User: How can a nanobody grip a surface where greasy side chains lie among acidic ones? The target is a response regulator transcription factor from Lactobacillaceae, possibly just one domain of it.

Target sequence: MKKVFQIMIVDDHPLIIDGLVHMFDTEADFEVVYTAEKSQDGLDFLAKNASIDLIIFDFRIPDMNGYDFAVQLGNLNYNGQAVLLTMVDDSSLLKKMNNIGISNIIFKSESMDKILSDIKEITYHNEAQFRSSISHNDNQFLTETEKIILTRISQGHHISLIALEMNMSSRSVKYRLTGIYSKLGALNRSQAIALAIKKQIIKL

Starting nanobody: QVQLQESGGGLVQPGGSLRLSCAASGTTFRENAMGWYRQAPGKERELVASIYADGRIYYAESVEGRFTISRDNVKNTLYLQMNSLKPEDTAMYYCRDRLTKSWGQGTQVTVSS

Here is the predicted structure of the unmutated complex.
């Protein structure tokens, strides 16, 4: 039996919700089962329903921002995927979210086709892995994939080449790099490489 | 233990109308996202229309303006009003409760001159 992934969407912009639902309505593998314009409504739904595979949420929601929402997902022991859908590439915001275990970030400025492609990558490659580190408790080691990506970056390889070699999109490589930086406590590429060499996680 | 039973299908001429019903039991019907799906011979099942607890309604482009989804939370019944029917609307129509992942047994709609 082919699995149909159940999705909840939390965003205070009705047109964003409408666009995402329309996008998923053409996809047999995905079903939107709940939409909410308030973070608390999403949390209340989750408290009653354990079968949500993917949550797509916005950072700027007036009743409870995306940071506090993500913390509450951990408090509910949510074990599915969580994806931040955000308007801007703000490095301080991205670092803040990564520190509590949100490494799946998609930009609203992308086309709907690209957003869908990124969600499929997140869902299919990570379906068995919920980031229990929303409370930030599992970042002590890089995975083998993460080590390979960081090693290639340290050798000067372009992200597009790494993506081709690893059979993934360039955006997926970028998101994995953000997670790598969070695990290492690094603010940028150069610091991540330096810390990884210092900790003997990679070698040159 | 969710049970969904469709009715109201049948044979109709092009341009005709039908109203499908889906009676639901064993569920908290009013809180669940519900949908109508259809499957034509040799094709995959496709979404026709969906309705959410907050009142949002979505239609497939091929039926927008011709079909109307609604629900009666007192009778726990989902409806699909189908107007201006075309031969391409011929299919088995299924009710789905998306939260419980439940399907009805389907009702046949045949549009033929």
């Amino acid at each position: 039996m082919k699995k149909v992934f159940q999705i909840m969407i939390v965003d205070d912009h009705p047109l964003i919700i409408d666009g995402l639902v329309h996008m998923f309505d053409t996809e047999a593998d995905f079903e939107v089962v709940y939409t909410a314009e308030k973070s608390q409504d999403g949390l209340d739904f989750l408290a009653k329903n354990a079968s949500i595979d993917l949550i797509i949420f916005d950072f700027r929601i007036p009743d409870m921002n995306g940071y506090d929402f993500a913390v509450q997902l951990g408090n509910l022991n949510y074990n599915g995927q969580a994806v931040l859908l955000t308007m801007v590439d703000d490095s301080s915001l991205l670092k803040k979210m990564n520190n509590i275990g949100i490494s799946n970030i998609i930009f609203k400025s992308e086309s709907m086709d690209k957003i869908l492609s990124d969600i499929k990558e997140i869902t299919y490659h990570n379906e068995a892995q919920f980031r229990s580190s929303i409370s930030h408790n599992d970042n002590q080691f890089l995975t083998e994939t993460e080590k390979i990506i960081l090693t290639r970056i340290s050798q000067g390889h372009h992200i597009s080449l790494i993506a081709l070699e690893m059979n993934m999109s360039s955006r997926s490589v970028k998101y994995r790099l953000t997670g790598i930086y969070s695990k290492l406590g690094a603010l940028n590429r150069s610091q991540a490489i330096a810390l990884a060499i210092k900790k003997q996680i990679i070698k040159l | 233990q969710v049970q969904l039973q469709e009715s109201g299908g049948g044979l109709v001429q092009p341009g005709g109308s039908l109203r499908l019903s889906c009676a639901a039991s064993g569920t908290t019907f009013r809180e669940n996202a519900m949908g109508w799906y259809r499957q034509a011979p040799g094709k995959e099942r496709e979404l026709v229309a969906s309705i959410y607890a907050d009142g949002r309604i979505y239609y497939a482009e091929s039926v927008e303006g011709r079909f109307t989804i609604s629900r009666d939370n007192v009778k726990n019944t989902l409806y699909l009003q189908m107007n201006s029917l075309k031969p391409e609307d011929t299919a088995m129509y299924y009710c789905r409760d998306r939260l419980t992942k439940s399907w009805g047994q389907g009702t046949q709609v045949t549009v033929s001159s």

Model: It has to cover nonpolar groups while giving nearby carboxylates polar partners. Here the target presents a helix bearing I17, D18, V21 and D25, beside a stretch running from E31 to T35. Numbering is sequential along each chain, not an antibody scheme. All structures and binding effects described here are computed, not measured.

User: The first step is A53P/K101Q, with the starting nanobody as the reference. What happens?

Model: Binder A53, in CDR2, has no consistent target contact, while K101 in CDR3 rests against target Q6. Predicted binding is far weaker. The variant cannot be placed reliably, and neither replacement can be blamed separately.

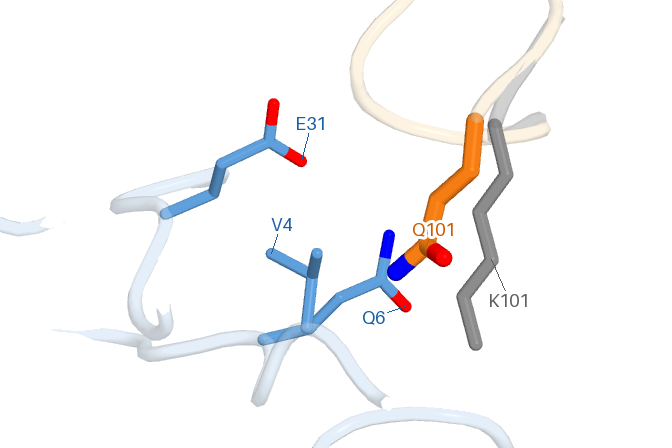
K101Q overlaid on the earlier pose near target V4, Q6 and E31, with the old side chain gray, the new one orange and target residues blue. In every panel, a dashed line is a polar contact in that particular model; the discussion ignores those that don't recur across predictions.

User: What about Y52L/D54E in CDR2?

Model: Binder Y52 touches target V21, V32 and T35 and hydrogen-bonds to the V32 backbone; binder D54 hydrogen-bonds to T35. Predicted affinity rises sharply, making this the reference. L52 keeps only the V32 contact, but E54 lies against target Y34 and T35, bonding to both the side chain and backbone of T35. Binder R56 also gains a hydrogen bond to T35. Glutamate's reach, perhaps helped by a smaller neighbor, may explain the gain.

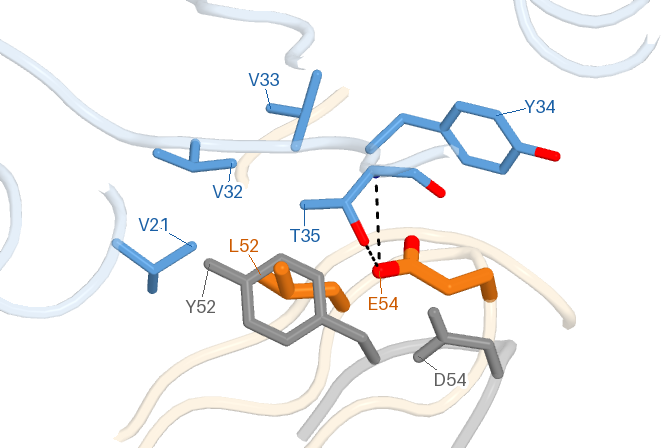
Y52L/D54E beside target V21, V32, V33, Y34 and T35.

User: And R98K/K101M in CDR3?

Model: Binder R98 forms a salt bridge with target E31 and hydrogen bonds with Q6 and the V32 backbone; K101 touches Q6. The modelled interaction gets much weaker. M101 still meets Q6. K98 keeps its backbone bond to Q6 and touches target E31 and V33, and binder L52 also reaches V33, but the salt bridge and V32 bond disappear. Lysine probably cannot reproduce arginine's spread of donors, though M101 may contribute.

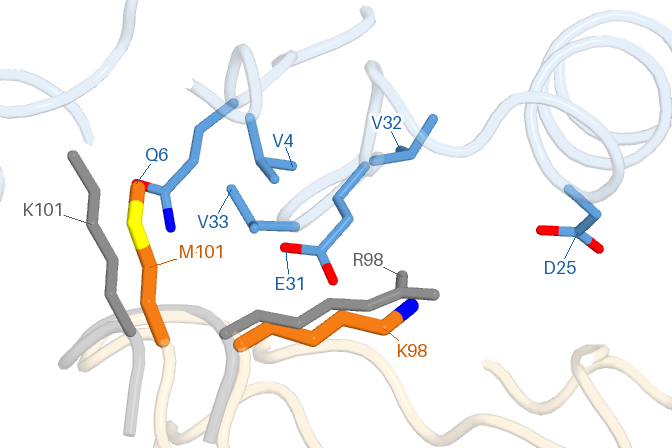
R98K/K101M among target V4, Q6, D25, E31, V32 and V33.

User: What does A53P do alone?

Model: In this reference, binder A53 touches target Y34. The variant is a far poorer predicted binder, with no dependable placement. Proline restricts the backbone, which may not suit the loop in this sequence context.

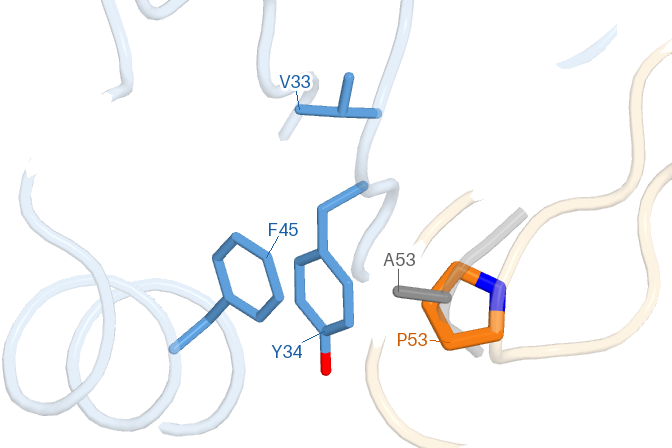
A53P near target V33, Y34 and F45.

User: Next is R30G/L52F/E54D.

Model: Binder R30, in CDR1, has no persistent contact; L52 touches target V32, and E54 engages Y34 and T35. The calculation strongly disfavors the combination and leaves its position uncertain. Returning to an aromatic residue and a shorter acid plausibly undoes the CDR2 gain, but glycine could also loosen CDR1.

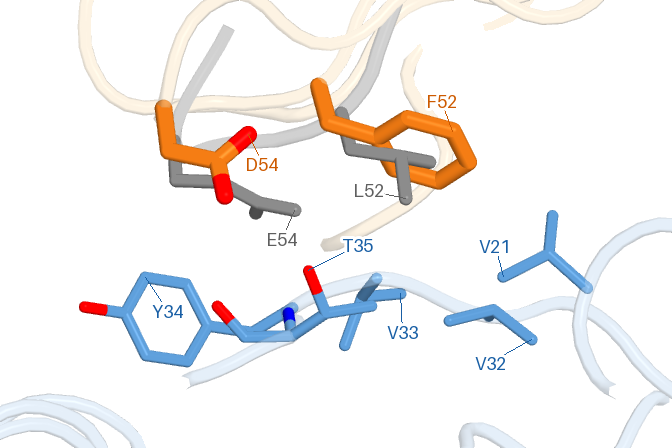
L52F/E54D overlaid on the earlier pose near target V21, V32, V33, Y34 and T35.

User: How does R96N fare?

Model: Binder R96, in CDR3, lies against target E31 and forms a salt bridge with it. Predicted affinity falls steeply, and no clear binding mode emerges. Short, neutral asparagine presumably cannot replace that charge pairing.

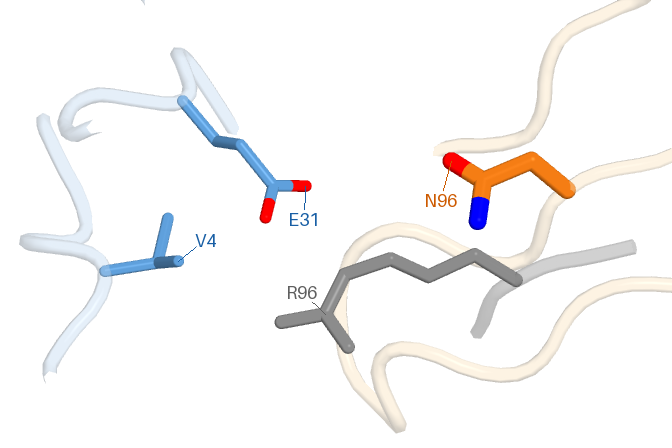
R96N near target V4 and E31.

User: And A53L?

Model: This enlarges the binder alanine that touches target Y34. Predicted binding is much weaker, with no trustworthy arrangement of the chains. There may be too little room for leucine.

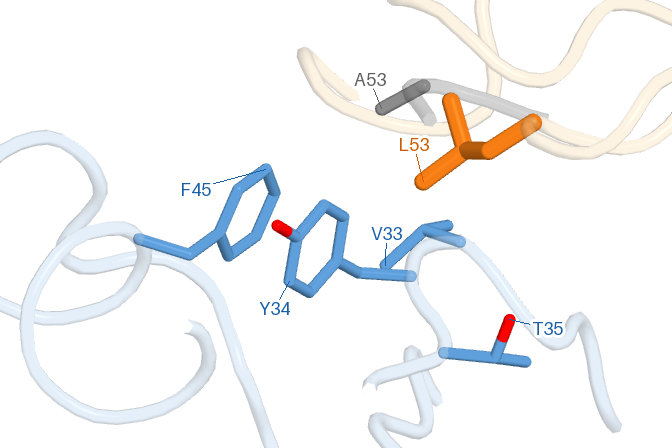
A53L beside target V33, Y34, T35 and F45.

User: What comes of Y58F/R96L?

Model: Binder Y58, in CDR2, covers target D18 and V21 and hydrogen-bonds to D18; R96 pairs with target E31. The modelled interaction gets far weaker. F58 moves to target H22, D25 and T26, and L96 only grazes E31. Binder S50 gains a hydrogen bond to D25, but E54 and R56 lose contacts with T35. Removing both polar anchors apparently lets the binder slide.

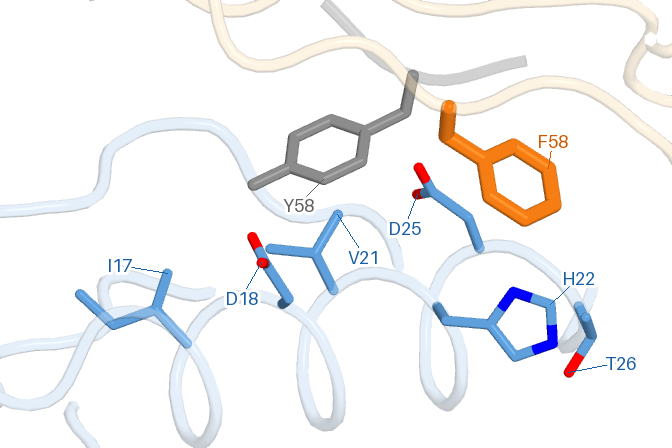
Y58F near target I17, D18, V21, H22, D25 and T26.

User: What about L52K/R96H?

Model: Binder L52 rests on target V32, and R96 neutralizes target E31. This is a much poorer predicted binder, without a convincing docked structure. Lysine would put charge against a nonpolar spot, while histidine is short and mostly neutral. Either could be responsible.

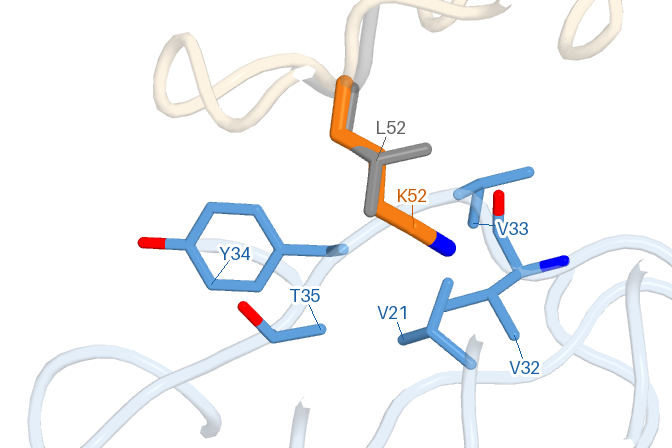
L52K overlaid on the earlier pose near target V21, V32, V33, Y34 and T35.

User: Now K101Q by itself?

Model: Binder K101 lies against target Q6. Predicted binding is stronger, and this becomes the reference. Q101 hydrogen-bonds to the backbone of target V4. A neutral amide suits an exposed peptide group, and shedding positive charge near target K3 may also help.

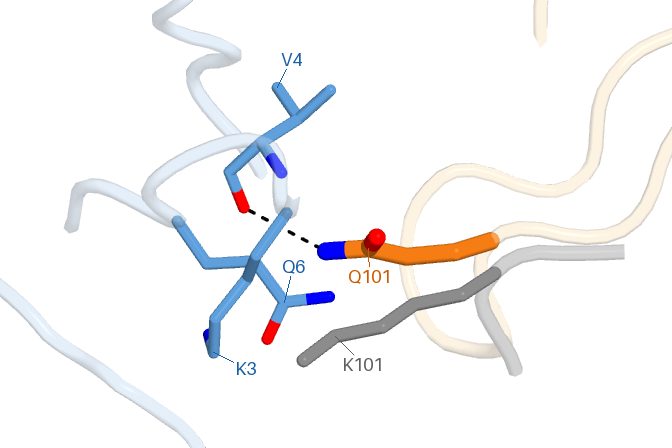
K101Q near target K3, V4 and Q6.

User: Then F29V/A53P/L99I?

Model: Binder F29, in CDR1, has no regular contact. A53 now touches target Y34 and F45 and shares a backbone hydrogen bond with V33. Binder L99, in CDR3, touches N49 and bonds through its backbone to Q6. Predicted affinity rises, so all three are carried forward.

I99 keeps the Q6 bond and meets target V33 and F45, a plausible hydrophobic gain, though no replacement is isolated. V29 stays out of contact, P53 keeps only Y34, and the binder's own E31 loses a salt bridge to target K48. The contacts do not explain why proline is tolerated here but not earlier.

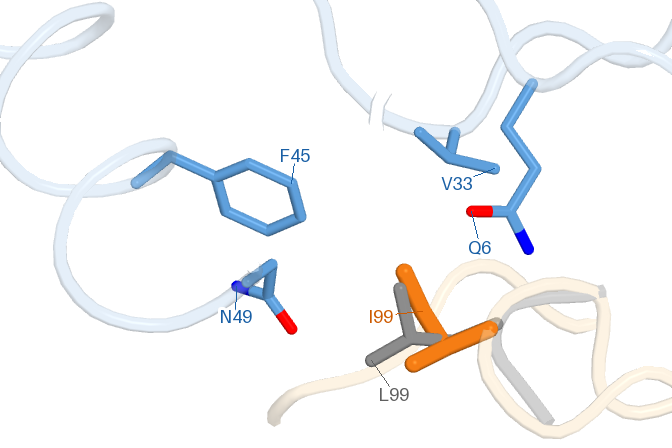
L99I among target Q6, V33, F45 and N49.

User: What does R98G do?

Model: In this reference, binder R98 forms salt bridges with target D25 and E31, besides its bonds to Q6 and V32. The calculation heavily disfavors glycine, and the complex is poorly defined. Losing the side chain probably leaves those acids less well partnered and makes CDR3 floppier.

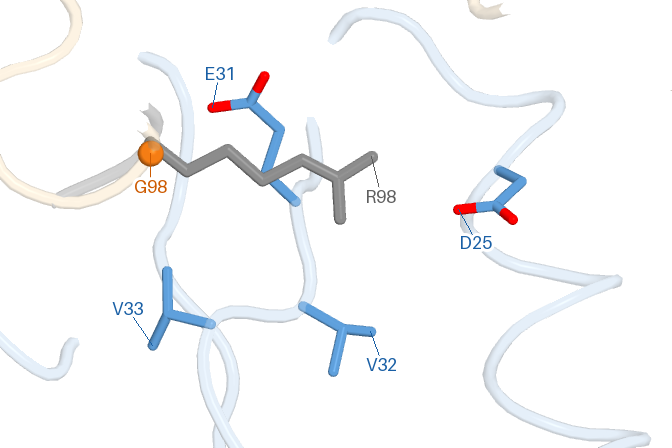
R98G overlaid on the earlier pose near target D25, E31, V32 and V33.

User: And R56D/I99G?

Model: Binder R56 touches target I17, pairs with D18 and E37, and hydrogen-bonds to T35. I99 covers V33 and F45 and bonds to Q6. Predicted affinity falls a long way, and the model settles on no firm orientation. Aspartate would face like charges and glycine would uncover the nonpolar patch, so both are suspects.

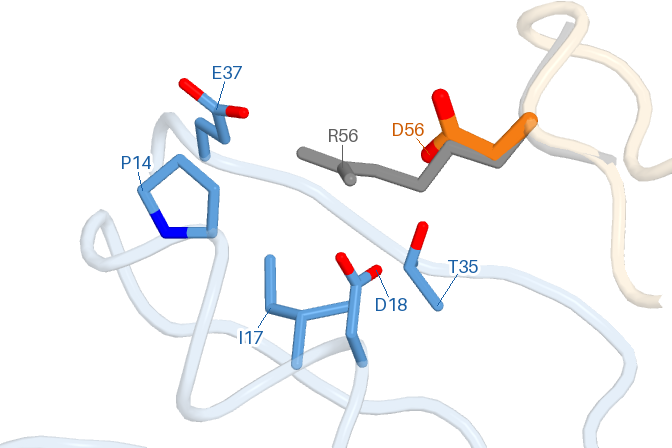
R56D overlaid on the earlier pose near target P14, I17, D18, T35 and E37.

User: How about L52R/Y58I/Q101E?

Model: Binder L52 meets target V32, Y58 engages D18 and V21, and Q101 bonds to the V4 backbone. The modelled interaction gets much weaker, and its geometry is unreliable. Arginine brings charge to a greasy spot, isoleucine lacks the hydroxyl, and glutamate lacks the amide donor; their effects cannot be separated.

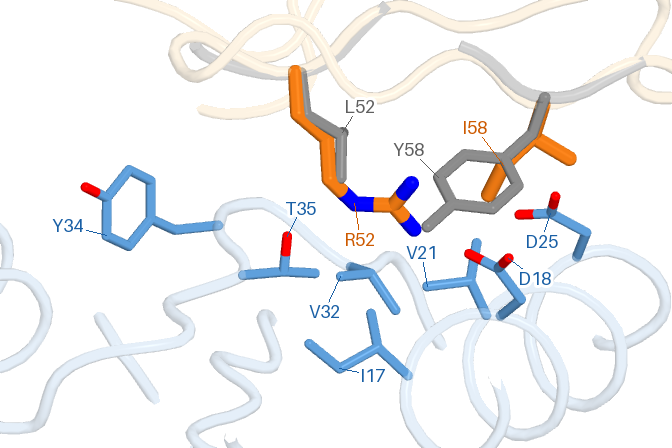
Y58I/L52R overlaid on the earlier pose near target I17, D18, V21, D25, V32, Y34 and T35.

User: What happens with S50W/Y58E?

Model: Binder S50, in CDR2, only brushes target D25, while Y58 bonds to D18 and covers V21. Predicted binding is far weaker, with no credible placement. Tryptophan may crowd the interface, and glutamate would likely be repelled by the acidic helix.

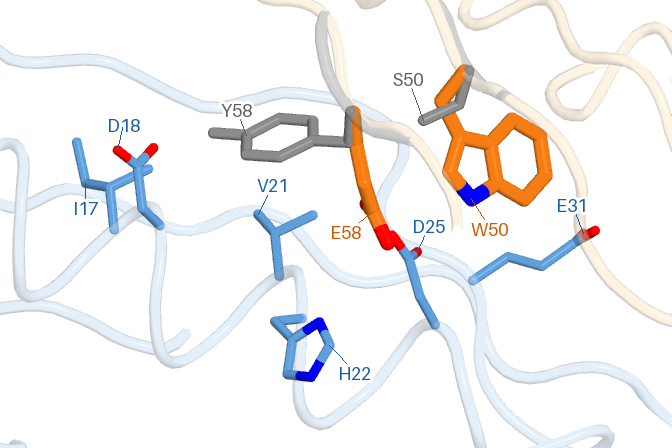
Y58E/S50W overlaid on the earlier pose near target I17, D18, V21, H22, D25 and E31.

User: And E31F/Y58L?

Model: The binder's E31, in CDR1, makes glancing contact with target F45; Y58 holds target D18 and V21. The pair is strongly disfavored by the calculation. F31 still only skims F45. L58 touches V21, H22 and D25 but leaves D18. That lost hydrogen bond is a likely cause, although position 58 never changes alone.

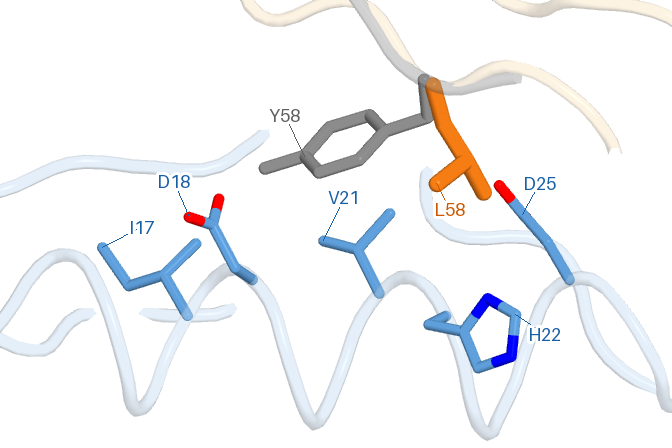
Y58L near target I17, D18, V21, H22 and D25.

User: Which design comes out best overall?

Model: The one carrying F29V/Y52L/A53P/D54E/L99I/K101Q. Its predicted binding is far stronger than the starting nanobody's, and its interface is modelled with confidence.

Final sequence: QVQLQESGGGLVQPGGSLRLSCAASGTTVRENAMGWYRQAPGKERELVASILPEGRIYYAESVEGRFTISRDNVKNTLYLQMNSLKPEDTAMYYCRDRITQSWGQGTQVTVSS

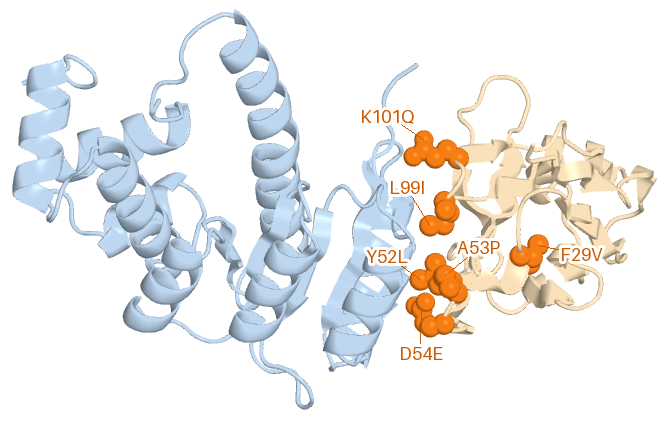
The final complex, with the target pale blue, the binder pale orange and side chains that differ from the start as orange spheres.

User: So what does this target want from a binder?

Model: The predictions favor arginines facing its acids: binder R96 at target E31, R98 at D25 and E31, and R56 at D18 and E37. The evidence is clearest for R96 and R98, where single replacements are very costly. Binder Y58 appears to suit the helix by offering a hydroxyl to D18 and a ring to V21.

The favored design also puts medium-sized aliphatic side chains on the nonpolar patches, with binder L52 on target V32 and I99 on V33 and F45. Binder E54 reaches target T35, and neutral Q101 meets the V4 backbone.

The calculations argue against removing those arginines or putting leucine at binder position 53, where proline depends on the surrounding sequence. More tentatively, since these changes come only in combinations, they disfavor charged or aromatic residues at 52, a bulky one at 50, acids at 56 or 58, and loss of the tyrosine hydroxyl at 58.